# A minibinder on the strands and loops of a Bowman-Birk inhibitor

The surface covered by this binder combined short strands, cysteine-rich loops and exposed leucine and valine side chains with a scattering of charges. It belonged to Bowman-Birk type proteinase inhibitor A-II from Arachis.

Target sequence: EASSSSDDNVCCNGCLCDRRAPPYFECVCVDTFDHCPASCNSCVCTRSNPPQCRCTDKTQGRCPVTECRS

Starting binder, 94 residues: GPLGEEILLFDISEPEKVDEDKLKKFVDRVVKKLGKDVYAVARVLFPEPGSSNSTAIALIEIRIEAKDAEKVADKIRDALIKFAEKNGLKYEVQ

Modelled complex:
């Protein structure tokens, strides 16, 4: 489990996965932010103000999921 | 190389209505019409069983490589909107 709280991708509330068999399936975290997370290599934002941004990086296997705590 | 990259994201509010094979075949046909130097991979990503978010979604992701990737992405987006509407999918484009 990740112990750091400084990385936007430490927790993930919305993890979506493809339906390939292990070990080939990949997942993405669809949590949205008003910016691209600093640790994210591939990011997509809406054109709204403020923008809604998502990291499109894939993980092999489930997202690194702990409950996000506010 | 000289190819650009673009990513299209569609949130689908009723995951059970998404026919992944039909979608992939449709994207392949659209890409074929656009030319030989256009590449796209469509994936559908689904919530895990038992997830408890307030509204479950599926994500359609189209990863595109082309010389003029922005224009190609616009064309694929327009085609996918028509596909979604014809197939009764409730969608939101990112």
């Amino acid at each position: 489990e990740a112990s750091s709280s400084s990385d936007d991708n430490v927790c993930c509330n919305g993890c979506l996965c493809d339906r390939r068999a292990p070990p080939y399936f990949e997942c993405v975290c669809v949590d949205t932010f008003d910016h691209c997370p600093a640790s994210c290599n591939s990011c997509v934002c809406t054109r709204s103000n403020p923008p809604q941004c998502r990291c499109t990086d894939k993980t092999q296997g489930r997202c690194p999921v702990t409950e996000c705590r506010s | 190389g000289p190819l650009g990259e673009e990513i299209l994201l569609f949130d689908i509010s009723e995951p059970e209505k998404v026919d992944e094979d039909k979608l992939k075949k449709f994207v392949d046909r659209v890409v074929k019409k656009l030319g030989k130097d256009v590449y796209a991979v469509a994936r559908v990503l689904f919530p895990e069983p038992g997830s408890s978010n307030s509204t479950a979604i599926a994500l359609i992701e189209i990863r595109i490589e082309a010389k003029d990737a922005e224009k190609v992405a616009d064309k694929i987006r327009d085609a996918l909107i028509k596909f979604a509407e014809k197939n009764g999918l409730k969608y939101e484009v990112q």

Every structure and every effect on binding described here was predicted by computation, and none was measured.

At the start, the binder's second strand lay against target residues L16 to R19, its first strand reached target V44, R54 and T56, and its third met target K58. Each step made one mutation in the incumbent, the best binder up to that point.

## The third strand

The first step, E61H, replaced a glutamate that formed a salt bridge with target K58. Checked in silico, it looked like a downgrade, and the starting design remained the incumbent. The variant could not be placed on the target with confidence. Histidine carries no negative charge at neutral pH, so the loss of a partner for the lysine was the likely cause.

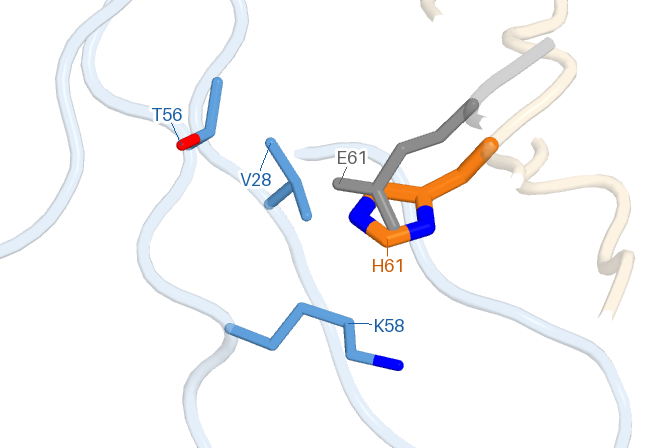
E61H is shown with the old side chain in gray, the new one in orange, and target V28, T56 and K58 in blue. Here and below, any dashes link polar atoms that lie close in one sampled model; some don't hold up in repeat predictions, and the text doesn't count them.

Next the binder was changed by A58Y, at a third-strand alanine that only grazed target L16. The predicted consequence was impaired binding, and the mutation was dropped. No reliable arrangement of the complex emerged. A tyrosine ring may have needed more room than the position offered.

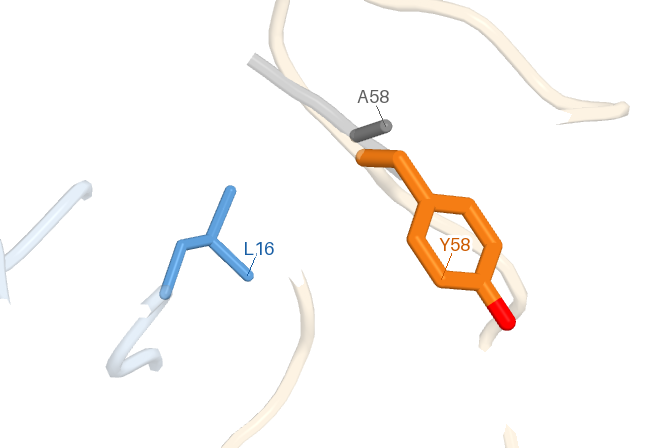
A58Y is shown beside target L16.

A58I put a branched aliphatic side chain in place of the same alanine, at the fringe of target L16. Under this mutation the modelled interface became weaker, and alanine stayed. The binding geometry was again uncertain. Both results suggested a need for a small residue, although any crowding could have arisen within the binder itself.

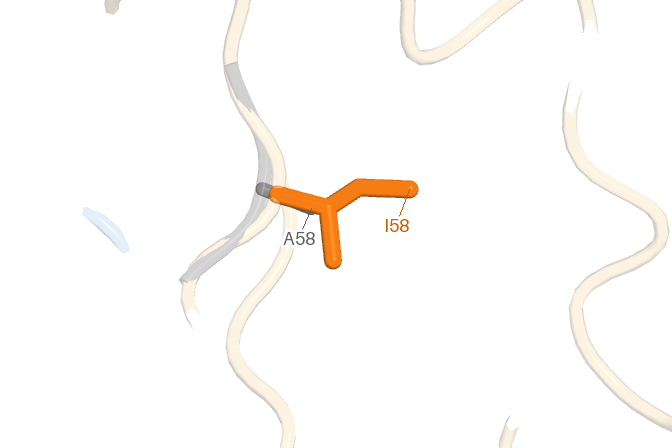
A58I is shown with no target residue near enough to draw.

## The binder's loop and the strand leading into it

T55P altered a loop threonine that had no lasting contact with the target. The bottom line was greatly improved predicted binding, and this variant became the incumbent. The proline rested against target G14, C15 and L16. Nearby, binder N53 gained hydrogen bonds to the backbone of target C12 and P64, along with a main-chain pairing with C15. Proline restricts backbone rotation, so it probably held the loop in a shape that suited the target while adding nonpolar surface of its own.

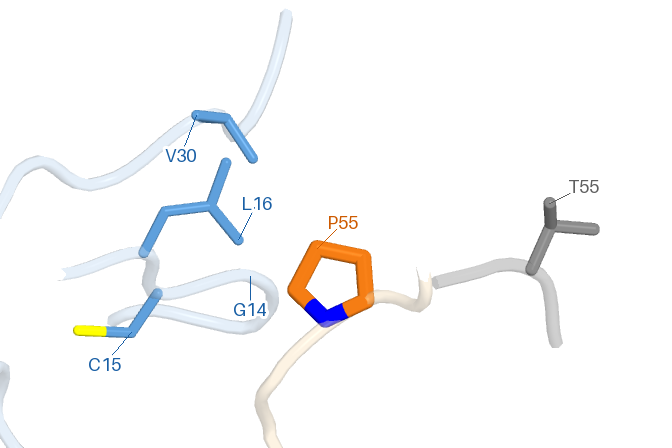
T55P is shown with target G14, C15, L16 and V30, the old binder superimposed on the new pose.

S54L removed the neighbouring serine, which hydrogen-bonded to the backbone of target C15. As a result, computed affinity decreased, and serine was kept. The leucine lay against target G14, while binder N53 lost its bonds to target C12, C15 and P64. The cost may have come from this wider disturbance of the loop.

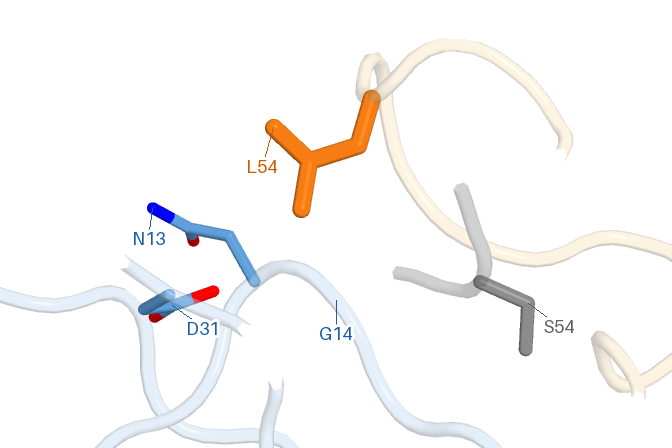
S54L is shown with target N13, G14 and D31, the old binder overlaid on the new pose.

E48L exchanged a loop glutamate that leaned on target C17 and R62. In silico it looked like a wash, and the incumbent stood. Leucine touched the same residues, which suggested that the position contributed mainly through packing and depended little on its charge.

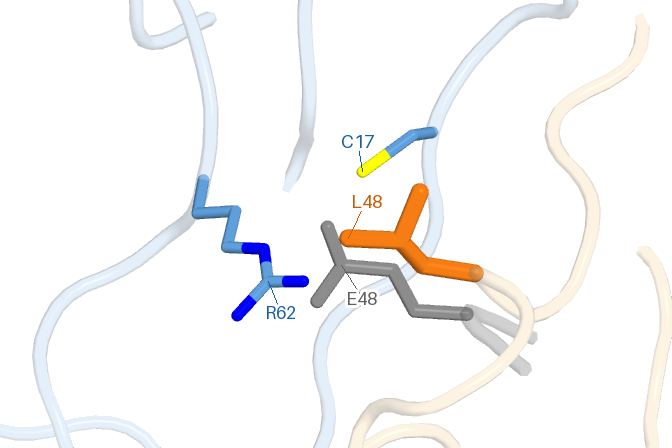
E48L is shown with target C17 and R62.

The binder was then changed by P55F, replacing the proline that sat against target G14, C15 and L16. What followed in the model was an impairment, so proline was retained. Phenylalanine contacted target N13, G14 and V30 instead, and the hydrogen bonds from binder N53 to the target backbone disappeared. Those bonds had also been absent with threonine, pointing to proline's backbone geometry as something that hydrophobic bulk could not supply.

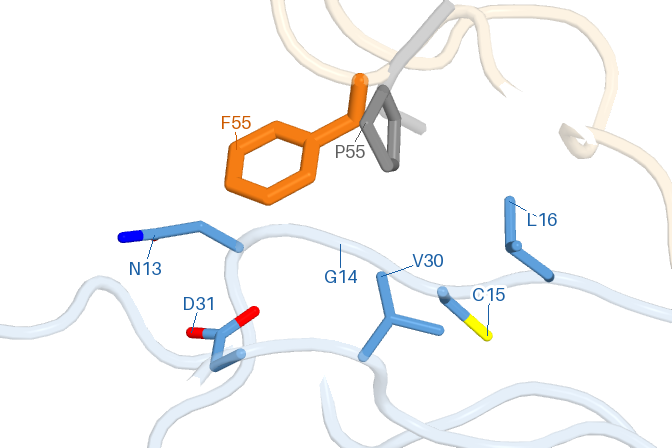
P55F is shown among target N13, G14, C15, L16, V30 and D31.

R43P replaced a second-strand arginine that formed a salt bridge with target E26 while lying near the positive charges of target R20 and K58. Under this mutation the interface was predicted to become far weaker, and arginine stayed. The model found no dependable placement for the binder. Proline removed the charge, and it also lacks an amide hydrogen and fits poorly within strands. Either effect could have outweighed any relief from repulsion.

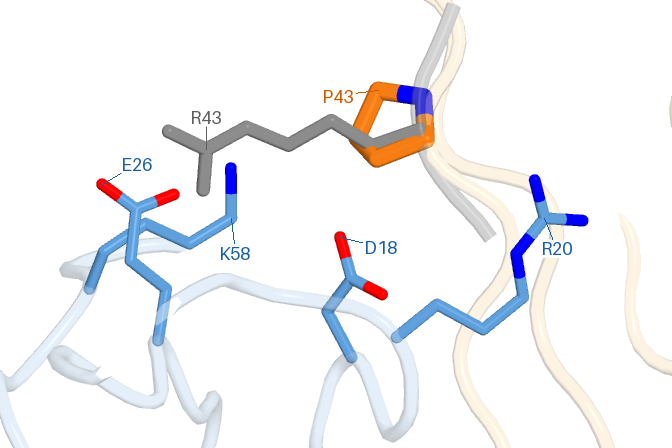
R43P is shown with target D18, R20, E26 and K58.

N53F altered the loop asparagine that bonded to the backbone of target C12 and P64 and paired, main chain to main chain, with C15. On balance, predicted binding was about the same, and the mutation was not carried forward. Phenylalanine kept the main-chain bond and lay against target C12, N13, C15, C63 and V65. Binder P55 traded target C15 for V30, and binder L9 gained target R54. The new packing apparently made up for the lost hydrogen bonds.

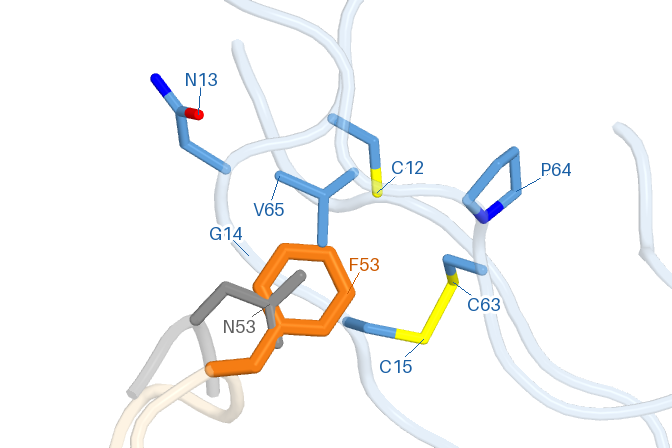
N53F is shown with target C12 to C15 and C63 to V65.

## The central patch and its flanks

L45F enlarged a second-strand leucine seated on target L16, C17, D18 and V28. Predicted affinity increased greatly as a result, and the new incumbent carried T55P+L45F. The ring kept those contacts and extended to target K58. Binder R43 no longer lay close to that lysine, while binder R63 lost a hydrogen bond to the backbone of target T56. A broad, flat ring probably covered the patch more fully, and reduced repulsion may have helped.

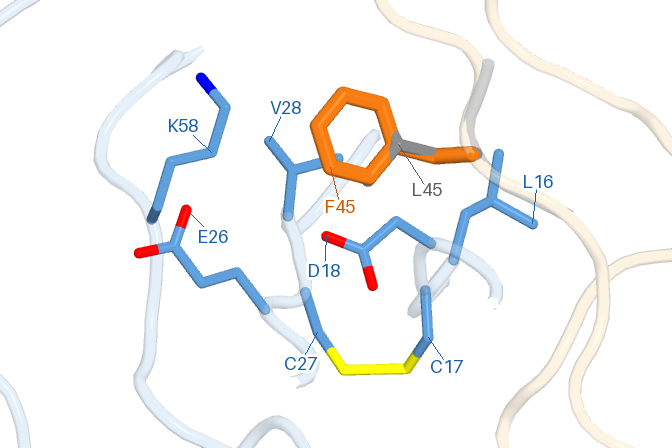
L45F is shown with target L16 to D18, E26 to V28, and K58.

E70D shortened a glutamate in the second helix that formed a salt bridge with target R47. The computational check showed little difference, and the incumbent was unchanged. Aspartate made no persistent contact with the target, presumably for lack of reach. The bridge therefore seemed to contribute little, as is common for ion pairs exposed to water.

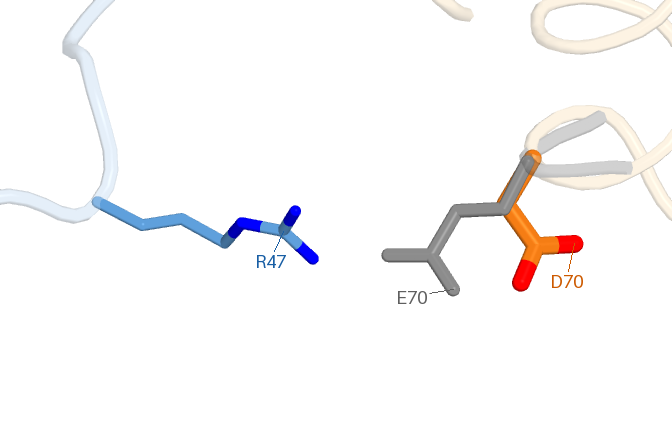
E70D is shown beside target R47.

The binder was next changed by L9K, at a first-strand leucine that touched target V44, R54 and T56. Impaired binding was predicted, and leucine was kept. Lysine retained only the contact with T56. Binder I7 also came away from target V44, and binder P55 from target L16, although binder R63 moved clear of the like charge on target K58. A positive side chain probably suited neither the nonpolar valine nor the arginine in this part of the target.

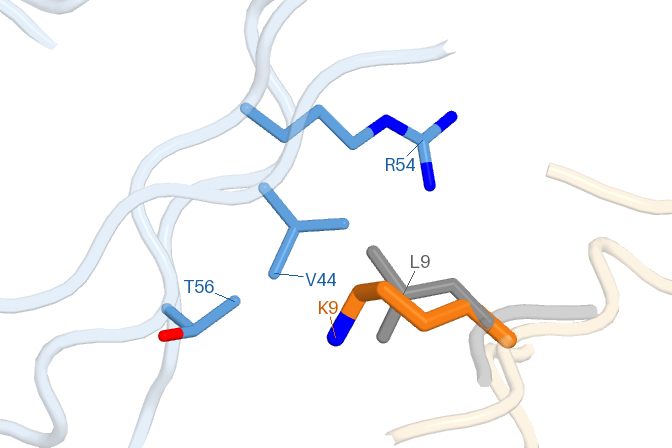
L9K is shown with target V44, R54 and T56.

F46E replaced a second-strand phenylalanine that lay along target R19 and shared a main-chain hydrogen bond with target C17. Under this mutation the computed interface became weaker, and the incumbent stood. Glutamate preserved both interactions and added a salt bridge to R19, so the contacts alone did not explain the result. An aromatic face against arginine may have been worth more than an ion pair that had to compete with water.

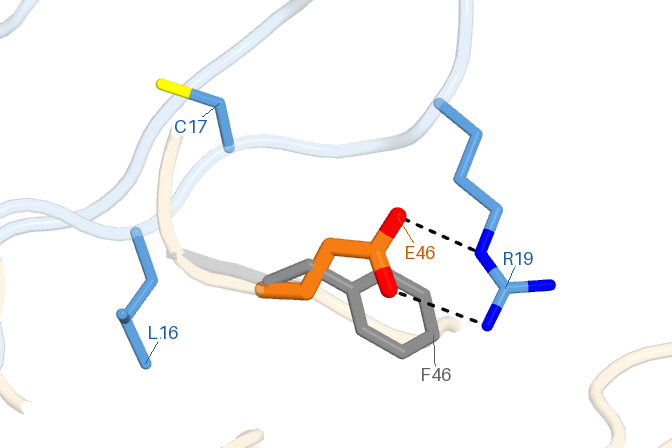
F46E is shown with target L16, C17 and R19.

F45I exchanged the ring covering target L16, C17, D18, V28 and K58 for isoleucine. The bottom line was much poorer predicted binding, and phenylalanine stayed. The variant had no well-defined position on the target. Isoleucine is shorter and branches next to the backbone, so it probably could not spread across the patch despite being hydrophobic.

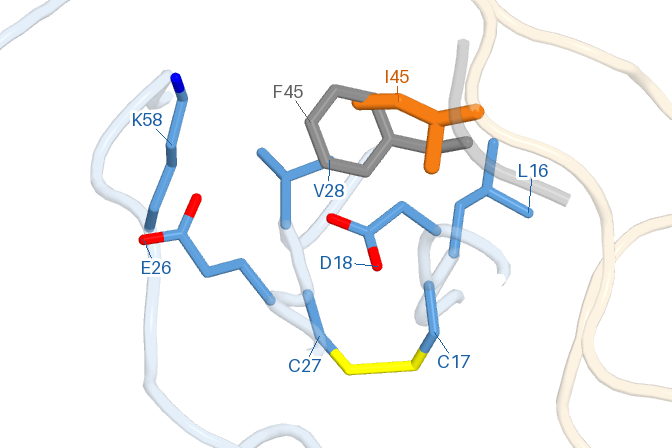
F45I is shown with target L16 to D18, E26 to V28, and K58.

D78K reversed the charge of a second-helix aspartate that had no regular partner on the target. Expected affinity held, and the mutation was not adopted. The lysine likewise stayed out of steady contact, consistent with a position outside the binding surface.

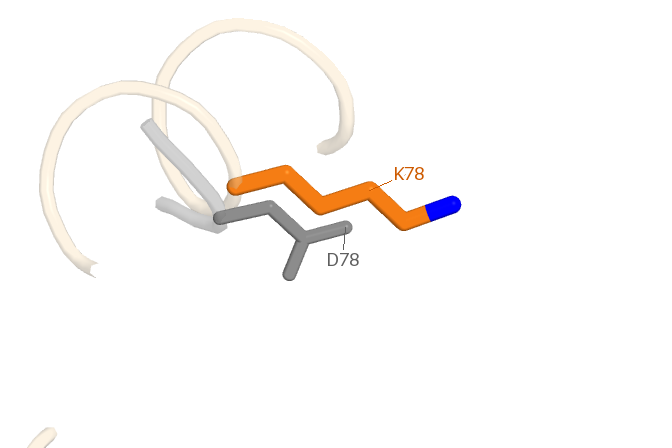
D78K is shown without target residues, none being close enough to draw.

F45M put a flexible methionine in place of the ring on target L16, C17, D18, V28 and K58. Checked in silico, it looked like a downgrade, and phenylalanine again stayed. Methionine reached all those residues as well as target C27, but binder R43 was once more close to target K58. That repulsion, also present with leucine, may have contributed. Taken together, the variants at this position suggested that a rigid, flat side chain fitted better than an aliphatic or flexible one.

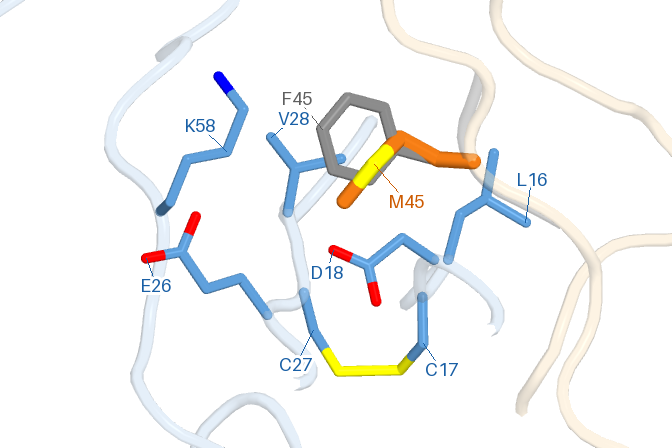
F45M is shown against target L16 to D18, E26 to V28, and K58.

## Polar contacts with target K58 and C15

The binder was changed by E61D, shortening the third-strand glutamate paired with target K58. No net effect on binding was predicted, and glutamate remained. Aspartate kept the salt bridge, binder F45 picked up target C27, and binder R63 no longer sat near the lysine. Set beside the histidine result, this implied that negative charge mattered more here than side-chain length.

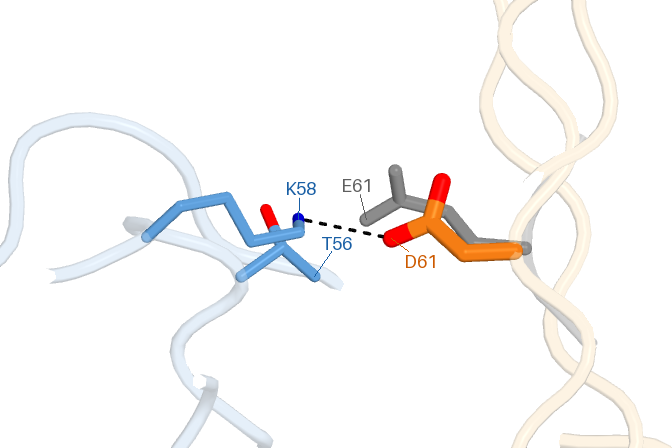
E61D is shown with target T56 and K58.

S54I replaced the loop serine that hydrogen-bonded to the backbone of target C15. Under this mutation the modelled interface became neither clearly stronger nor weaker, and the incumbent was retained. Isoleucine found no stable contact. Binder L59 gained target V30, while binder P55 lost target L16. Unlike leucine in the earlier incumbent, isoleucine left the bonds of binder N53 intact. The serine's own bond thus seemed dispensable as long as the adjoining loop stayed seated.

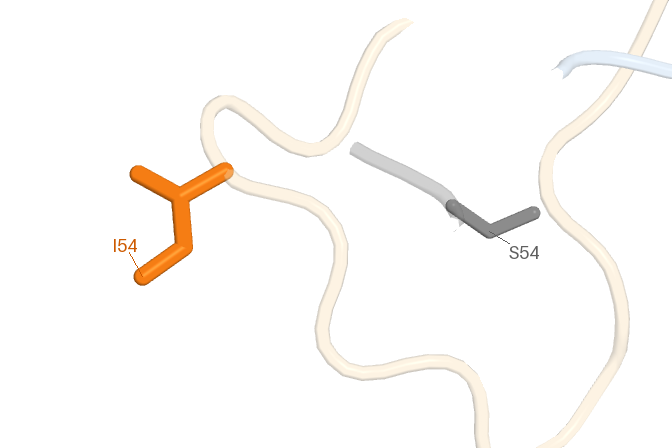
S54I is shown with the old binder superimposed on the new pose and no target residue near enough to draw.

## The interface as a whole

The best design carried T55P+L45F and was predicted to bind far better than the start, with a confidently modelled interface.

Final binder sequence: GPLGEEILLFDISEPEKVDEDKLKKFVDRVVKKLGKDVYAVARVFFPEPGSSNSPAIALIEIRIEAKDAEKVADKIRDALIKFAEKNGLKYEVQ

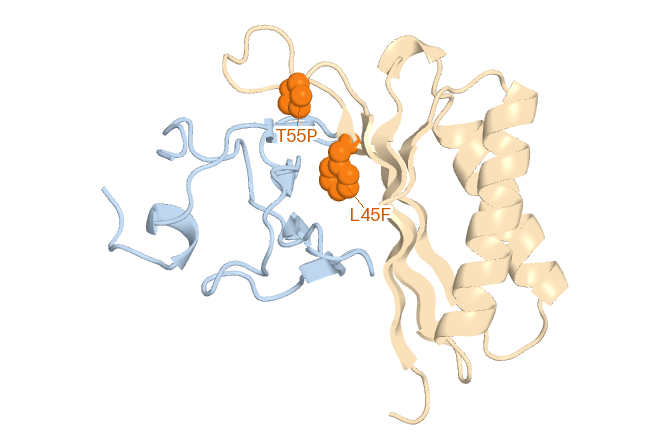
The final complex is shown with the target in pale blue, the binder in pale orange, and the side chains from T55P+L45F as orange spheres.

The predictions favored a binder with aromatic residues at the centre of its second strand. F45 covered the target patch around L16 and V28, while F46 lay on target R19 and paired with the backbone of target C17. In the loop they favored proline at 55, with residue 53 seated against target C12 and C15 through either asparagine's hydrogen bonds or phenylalanine's packing. On the binder's flanks they preferred nonpolar leucine at 9, arginine over proline at 43, a small residue at 58, and either acid at 61 to meet target K58. Binder positions 48, 70 and 78 tolerated the substitutions tried.

The predictions weighed against isoleucine or methionine at 45, proline at 43, bulk at 58, histidine at 61, and the loop mutations S54L and P55F, which undid the bonds of binder N53. They also disfavored trading hydrophobic side chains for lysine at 9 or glutamate at 46, even though the glutamate found a salt bridge.